# Reading an antibody interface on a TfoX N-terminal domain, one substitution at a time

The surface this antibody covers is mostly an exposed loop, polar and acidic in places, with a few hydrophobic side chains to press against and the end of a helix at one edge. It belongs to a TfoX N-terminal domain-containing protein from Archaea. The binder is an Fv, a heavy-chain and a light-chain variable domain. Structures and effects on binding alike are a prediction model's reasonable guesses; nothing here has been measured.

Target sequence: MPSGANSLEKVRSVLPEITARKMMGEYLLYMDGILFGGIYDDRLLLKITKASSTMLKEYDSALPYDGGGEMILFSEPYDEELLKKVVMAMVPELRK

Starting design, heavy chain then light chain: VH: QVQLVQSGAEVKKPGSSVKVSCKASGGDFSKLSISWVRQAPGQGLEWMGGIVIRYDMANYAQKFQGRVTITADESSAYMELSSLRSEDTAVYYCATRDKNTNILNFLYWGQGTLVTVSS VL: DIQMTQSPSTLSASVGDRVTITCRASQNIFKVLAWYQQKPGKAPNLLIYKASKLLTGVPSRFSGSGSGTEFTLTISSLQPDDLATYYCQQRFDEVTFGQGTKVEVK

Structure prediction before any mutation:
């Protein structure tokens, strides 16, 4: 599997409210039913939104796959408080 | 440093197919993804699709869905365009990013392959 | 599908002039924009990524700016080696290029 269950468990330990859907060996991540990012090749990638790009000022970029669009790479070790704040701020933006 | 070398120019009739090759060297091919970009004479650049080598996973621009097939083997990527029309006359490039950096845009390009479609 | 529109299509300038090229996206792409230079008979060369980050080895007279839907490439003092066609590219959702801007000498 390109992304292992251990990578998902690390993210769920910070964000226990998320749900995940496995797709093509990767994980799609949902908060409150809203897709906000995924785990791709054991990397946590977040969608680029006003909140995520503003709160994560000097973020690294990555592709979920090389035909896809740019996302924000949220690197380990996770800043748990920042991750919680960013994801919670992204959800209202993505719901609209 | 990745080097991309493409197959030679081709002359094709309308309705036929063409398959252009792109041989990669100077890196770990299995970790690359290869995109295909074409340029008609006097026109701009147009992304056609690409392949993630490790997963053998191809993605296509909507305009080319159904006519283009992108594949790979141990050292080369291939782009096949079917049902050729005169409008498909273009230079076809393969390109890739630098996997060792945070730069996601196309840094390494093949030399281009001219495909001429004439009736 | 995100459309990228460049202006002008052709630009004539003298050596030493400040040159500005504009690229507009049909929707917000934040800073997910790159600029390429292409000389006749050659593959494109990457100049700028993330709207404003200059690739190593690119002369400092090149700069990029913008976010959202409007972006600019600036050449502070045009040199003969800068005569080329310039393309913007978004990579926020798939990949699309602008139609290009040809820079010519007056």
């Amino acid at each position: 599997m390109p992304s292992g269950a251990n990578s998902l468990e690390k993210v769920r330990s910070v964000l226990p409210e998320i749900t995940a859907r496995k797709m093509m060996g990767e994980y799609l991540l949902y908060m409150d039913g809203i897709l906000f990012g995924g785990i791709y090749d054991d990397r946590l990638l977040l969608k680029i939104t006003k909140a995520s790009s503003t709160m994560l000022k000097e973020y690294d970029s990555a592709l979920p796959y090389d035909g896809g669009g740019e996302m924000i790479l949220f690197s380990e070790p996770y800043d748990e408080e920042l991750l919680k704040k960013v994801v919670m701020a992204m959800v209202p933006e993505l719901r609209k | 440093q990745v080097q991309l070398v493409q197959s030679g120019a081709e002359v094709k009739k309308p309705g036929s197919s063409v398959k252009v090759s792109c041989k990669a060297s100077g890196g770990d091919f299995s970790k690359l993804s290869i995109s295909w970009v074409r340029q008609a004479p006097g026109q701009g650049l147009e992304w056609m699709g690409g392949i993630v080598i490790r997963y053998d996973m191809a993605n296509y621009a909507q305009k080319f869905q159904g006519r283009v097939t992108i594949t790979a083997d141990e050292s080369s990527a291939y782009m096949e365009l079917s049902s050729l029309r005169s409008e498909d006359t273009a230079v076809y490039y393969c390109a890739t990013r630098d996997k060792n950096t945070n730069i996601l845009n196309f840094l390494y390009w093949g030399q281009g392959t001219l495909v001429t479609v004439s009736s | 599908d995100i459309q990228m529109t460049q202006s002008p299509s052709t630009l004539s300038a003298s050596v030493g002039d400040r040159v500005t090229i504009t690229c507009r996206a049909s929707q917000n792409i934040f800073k997910v924009l790159a600029w390429y230079q292409q000389k006749p008979g050659k593959a494109p060369n990457l100049l700028i990524y993330k709207a404003s980050k200059l690739l190593t080895g690119v002369p400092s007279r090149f700069s990029g700016s913008g976010s959202g839907t409007e972006f600019t490439l600036t050449i502070s003092s045009l040199q003969p080696d800068d005569l080329a066609t310039y393309y913007c590219q978004q990579r926020f959702d798939e990949v699309t290029f602008g139609q290009g801007t040809k820079v010519e000498v007056k």

Numbering runs sequentially along each chain, not by an antibody scheme. The covered surface runs from target I48 to L73. In the starting design, heavy-chain L104 sits among S61, A62, L63 and E70, while several heavy-chain residues gather near D66. Light-chain F30 covers I48, T49 and K50, and light-chain K50 reaches Y59 and S61.

## Heavy-chain V52I + L104V + light-chain R91Q

Heavy-chain V52 packs on D66, and L104 fills the S61, A62, L63 and E70 patch. Light-chain R91 packs on L63, hydrogen-bonds to the D66 backbone and pairs backbone to backbone with E70. The design with all three substitutions ranks better than the start and becomes the running best. I52 now packs on Y65, V104 keeps L104's contacts, and Q91 keeps L63 and the E70 pairing while its side chain bonds to the G68 backbone. Heavy-chain R97 also gains a salt bridge with D66. That added charge pairing may help, though no single substitution can be credited.

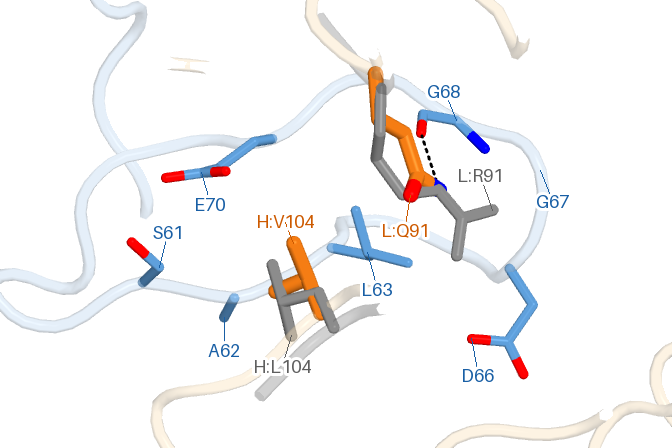
Heavy-chain L104V and light-chain R91Q, with old side chains in gray, new ones in orange and target residues S61, A62, L63, D66, G67, G68 and E70 in blue. Throughout, dashed lines are the polar contacts of just the one model drawn; some don't hold up in repeat predictions, and the text doesn't count them.

## Heavy-chain I52Y + light-chain F92Y

Heavy-chain I52 packs on Y65; light-chain F92 only grazes I48, G69 and E70. The pair is a better predicted binder, and the running best now carries both. Y52 stays on Y65, while Y92 packs on I48 and hydrogen-bonds to its backbone. The likely gain is the tyrosine hydroxyl, which phenylalanine lacks.

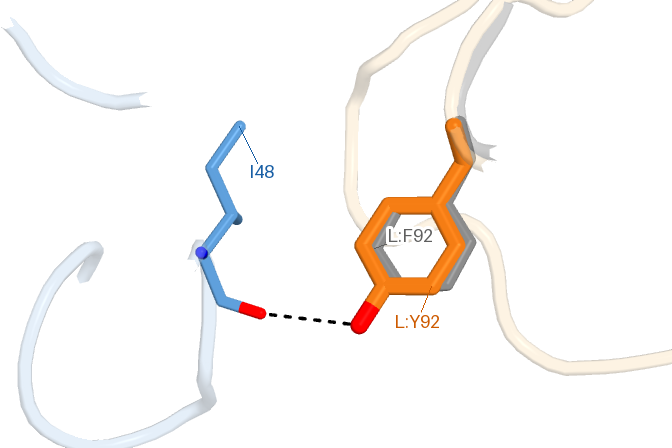
Light-chain F92Y beside target I48.

## Heavy-chain S35R + light-chain F30Y

Heavy-chain S35 hydrogen-bonds to D66, and light-chain F30 lies over I48, T49 and K50. This design ranks worse, so the running best stands. R35 forms a salt bridge with D66, but R97 loses its own, along with its packing on L63. The two arginines probably compete for one acidic residue. Y30 keeps F30's contacts, leaving its share of the result unclear.

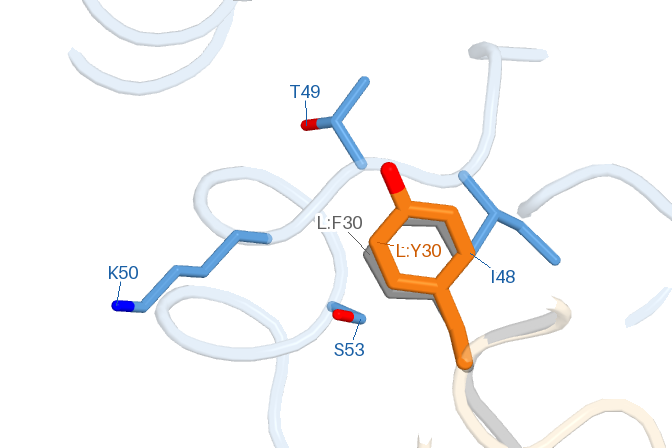
Light-chain F30Y over target I48, T49, K50 and S53.

## Heavy-chain I51F + light-chain K50Q

The backbone of heavy-chain I51 hydrogen-bonds to D66. The light-chain K50 side chain hydrogen-bonds to S61 and to the Y59 backbone, and packs on Y59. Together the substitutions are predicted to impair binding severely, and the running best is unchanged. F51 has only slight contact with D66; Q50 bonds to S61 and E70 but loses Y59. Glutamine's shorter side chain may explain that last loss, but the two effects cannot be separated.

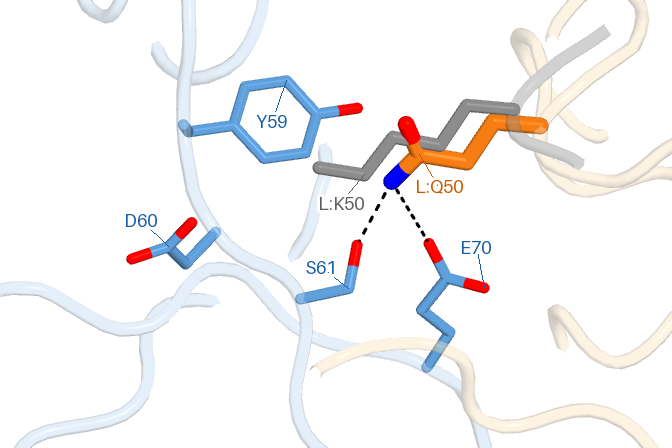
Light-chain K50Q near target Y59, D60, S61 and E70.

## Heavy-chain Y52V + A58T

Heavy-chain Y52 packs on Y65, while A58 has no steady contact with the target. The score barely moves: this design is level with the running best, which is kept. V52 merely brushes D66, and T58 is as idle as A58 was. Losing the tyrosine's contact seems to cost little here, unless T58 compensates in a way the contacts don't show.

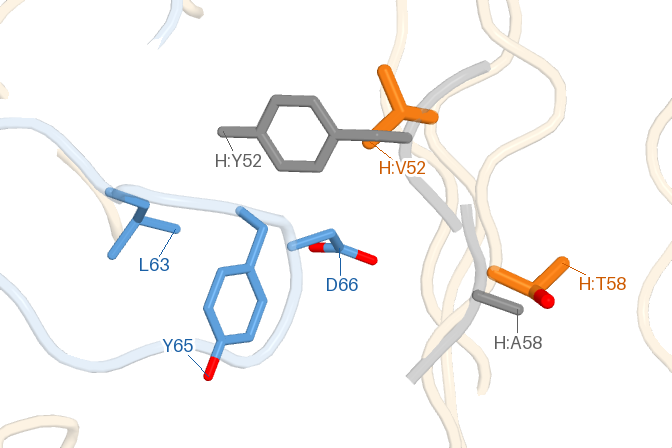
Heavy-chain Y52V and A58T near target L63, Y65 and D66.

## Heavy-chain Y52I + light-chain Y92M

Here Y52 again starts on Y65, and light-chain Y92 packs on I48 and bonds to its backbone. The design is inferior by the score and is not carried forward. I52 packs on both Y65 and D66, whereas M92 has only glancing contact with I48 and G69. Methionine has no hydroxyl to replace the lost hydrogen bond, which makes Y92M the likelier cause, though not a proven one.

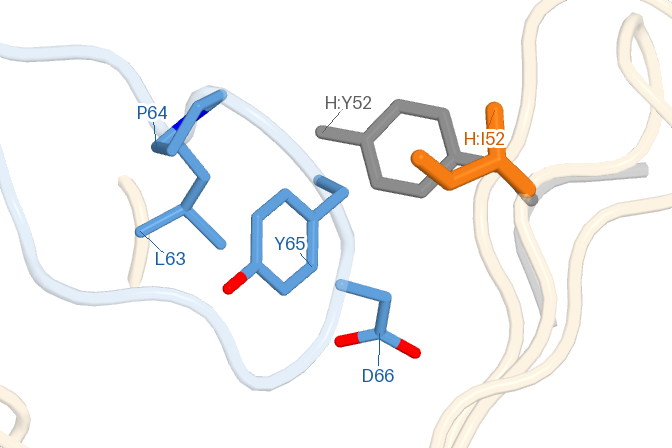
Heavy-chain Y52I near target L63, P64, Y65 and D66.

## Heavy-chain V104P + light-chain Q91R + Y92F

Heavy-chain V104 packs on S61, A62, L63 and E70. Light-chain Q91 packs on L63 and pairs with the E70 backbone, and Y92 holds I48. This combination is a far poorer predicted binder, and the running best remains. The model offers no reliable placement, so there are no new contacts to read. R91 and F92 were both present in the starting design, so suspicion falls on P104, perhaps because proline restricts the backbone.

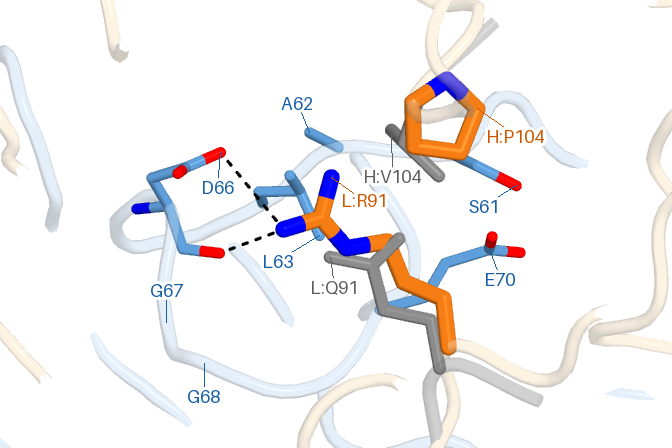
Light-chain Q91R and heavy-chain V104P near target S61, A62, L63, D66, G67, G68 and E70.

## Heavy-chain N102D + light-chain F30L

Heavy-chain N102 packs on D60, and light-chain F30 covers I48, T49 and K50. With both replaced, the design ranks worse and is set aside. D102 still packs on D60 but brings a second negative charge close to it, a plausible source of repulsion. L30 loses K50, and Y92 no longer packs on I48.

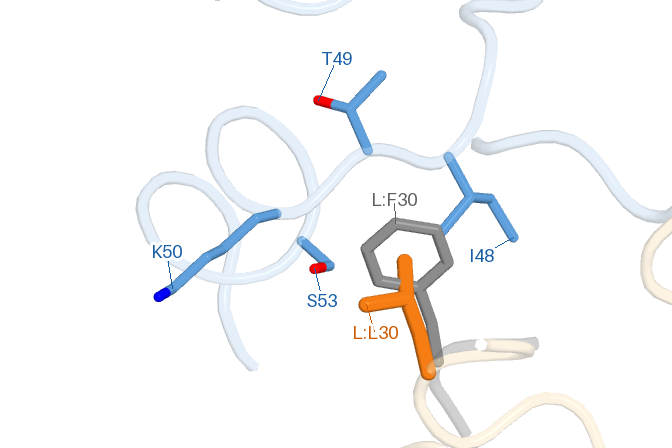
Light-chain F30L over target I48, T49, K50 and S53.

## Heavy-chain N102K + light-chain F30W

The same two residues change again, from the same starting contacts. Binding is predicted to be impaired, and the running best holds. K102 packs on D60 without a recorded salt bridge. W30 keeps F30's packing and adds a hydrogen bond to the I48 backbone, yet Y92 loses both its contacts with I48. The bulkier tryptophan may crowd Y92 out. Heavy-chain N59 also loses Y65.

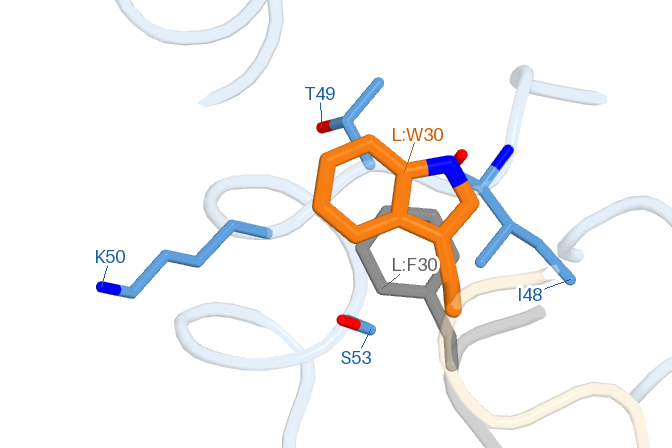
Light-chain F30W over target I48, T49, K50 and S53.

## Heavy-chain V104L + light-chain K50Y

Heavy-chain V104 occupies the S61, A62, L63 and E70 patch; light-chain K50 holds Y59 and S61. The design with L104 and Y50 is a poorer predicted binder, leaving the running best in place. L104 makes the same contacts as V104, but Y50 only skims E70, and light-chain K53 loses a salt bridge with E58. Tyrosine lacks lysine's charged amine, a likely part of the loss.

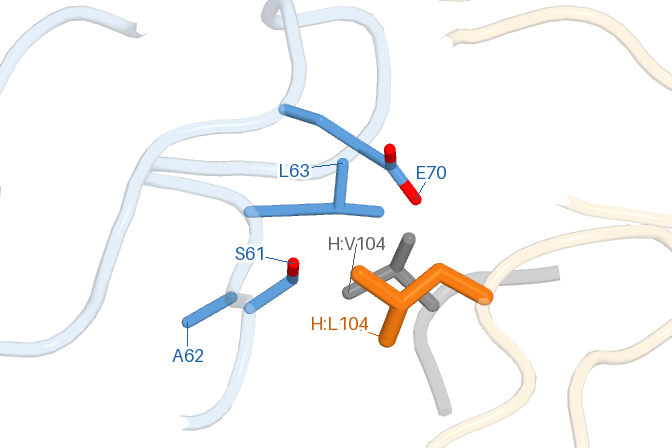
Heavy-chain V104L among target S61, A62, L63 and E70.

## Heavy-chain S33N + N59P + light-chain K50S

Heavy-chain S33 packs on D66. N59 packs on Y65 and its side chain bonds to the D66 backbone, while light-chain K50 grips Y59 and S61. The combination ranks far worse, and the running best stays. No dependable pose emerges. Proline cannot supply N59's side-chain hydrogen bond, and serine is too short to replace lysine's reach; either could contribute.

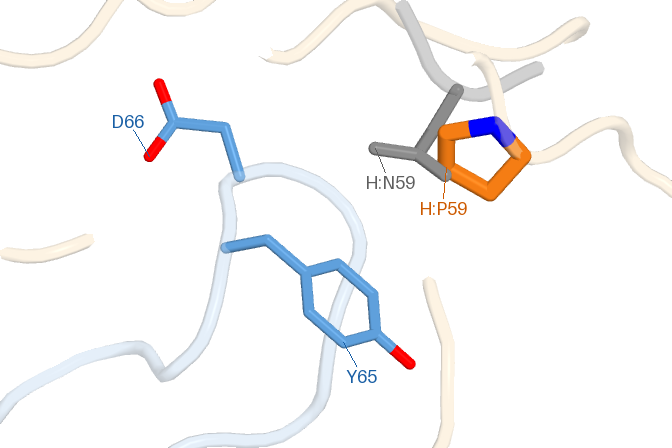
Heavy-chain N59P near target Y65 and D66.

## Light-chain F30K + K50H

Light-chain F30 packs on I48, T49 and K50, and light-chain K50 again holds Y59 and S61. By the score this design is far inferior, so nothing carries forward. Its placement on the target is unreliable. K30 would trade an aromatic ring for a positive charge near the target's own K50, a plausible penalty, but K50H may matter as much.

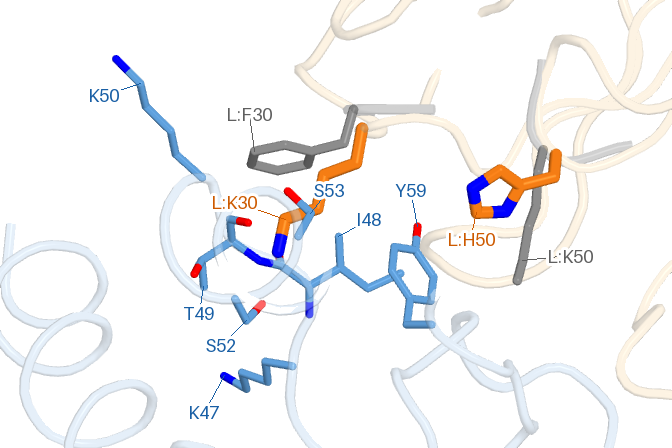
Light-chain F30K and K50H, laid onto the earlier design's pose, near target K47, I48, T49, K50, S52, S53 and Y59.

## Heavy-chain S33H + R54M + light-chain K50W

Heavy-chain S33 packs on D66, R54 lightly touches M1 and D41, and light-chain K50 makes its usual bonds to Y59 and S61. A large predicted loss of binding follows, and the running best survives. The modelled interface cannot be trusted in detail. Tryptophan lacks lysine's charge, but the three substitutions cannot be untangled.

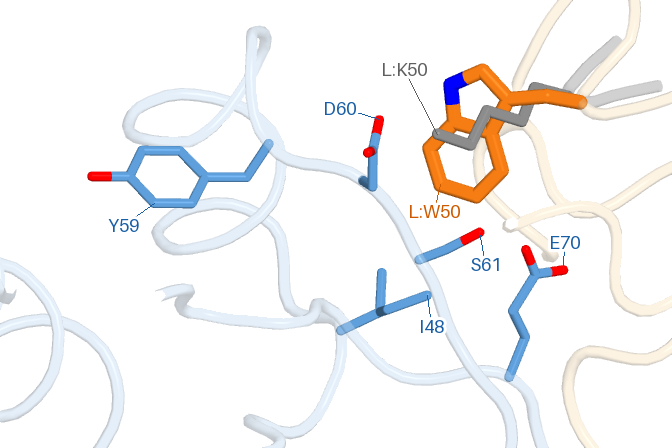
Light-chain K50W near target I48, Y59, D60, S61 and E70.

## Heavy-chain S33G + Y55S

Heavy-chain S33 packs on D66, and Y55 hydrogen-bonds to D41 and to the M1 backbone. The double substitution is predicted to improve binding and becomes the running best. G33 has only faint contact with D66, S55 has no steady contact, and heavy-chain M57 loses Y65. The contacts do not explain this gain.

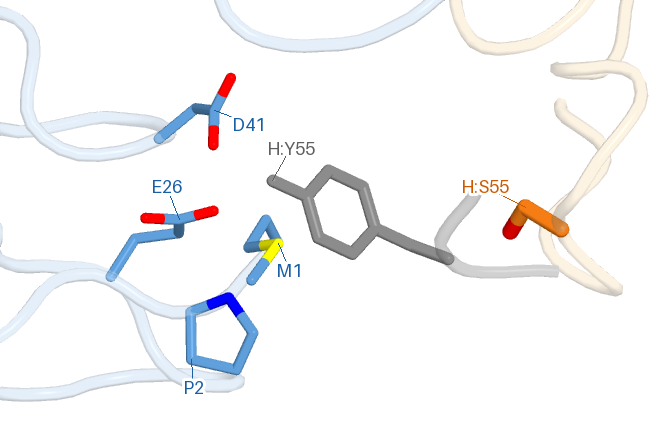
Heavy-chain Y55S near target M1, P2, E26 and D41.

## Heavy-chain R97E + V104I + light-chain F30Q

Heavy-chain R97 packs on L63 and forms a salt bridge with D66; V104 and light-chain F30 fill their familiar patches. This design ranks far worse, and the running best is kept. No credible pose supports a contact-by-contact reading. E97 would set negative charge against D66, a likely problem, though the other two substitutions may add to it.

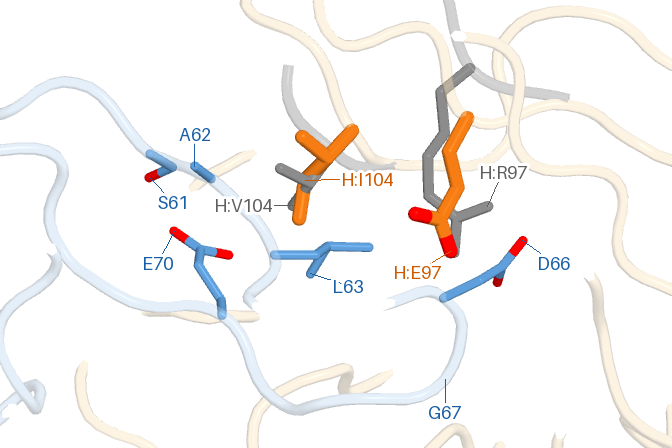
Heavy-chain V104I and R97E, laid onto the earlier design's pose, near target S61, A62, L63, D66, G67 and E70.

## The final design

The overall best is the design made by heavy-chain S33G + Y55S, which also carries heavy-chain V52Y and L104V and light-chain R91Q and F92Y. It ranks far better than the start, with a confidently predicted interface.

Final design, heavy chain then light chain: VH: QVQLVQSGAEVKKPGSSVKVSCKASGGDFSKLGISWVRQAPGQGLEWMGGIYIRSDMANYAQKFQGRVTITADESSAYMELSSLRSEDTAVYYCATRDKNTNIVNFLYWGQGTLVTVSS VL: DIQMTQSPSTLSASVGDRVTITCRASQNIFKVLAWYQQKPGKAPNLLIYKASKLLTGVPSRFSGSGSGTEFTLTISSLQPDDLATYYCQQQYDEVTFGQGTKVEVK

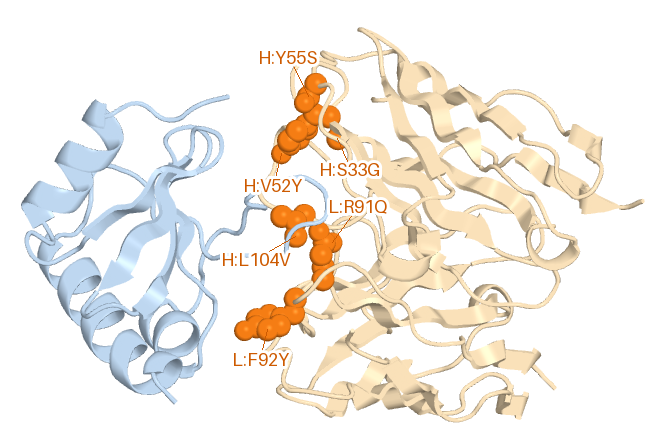
The whole final complex, with the target in pale blue, the binder in pale orange and the side chains that differ from the start as orange spheres.

## What this target wants from a binder

The predictions favor a positive charge facing D66, supplied by heavy-chain R97; avoid reversing it or adding a competing arginine at position 35. At heavy-chain 104, compact valine suits the S61, A62, L63 and E70 patch. Leucine, isoleucine and proline all appear in poorer designs, but always with other changes.

On the light chain, keep lysine at 50, where it reaches Y59 and S61: every replacement tried ranks worse, always in company. Keep phenylalanine at 30 over I48, T49 and K50, with the same caution. Tyrosine at 92 suits I48 because it can both pack and hydrogen-bond.

Near D60, neutral, polar heavy-chain N102 looks safer than either charge tried. Heavy-chain 52 is more forgiving, and glycine at 33 with serine at 55 is favored as a pair, for reasons the contacts leave open.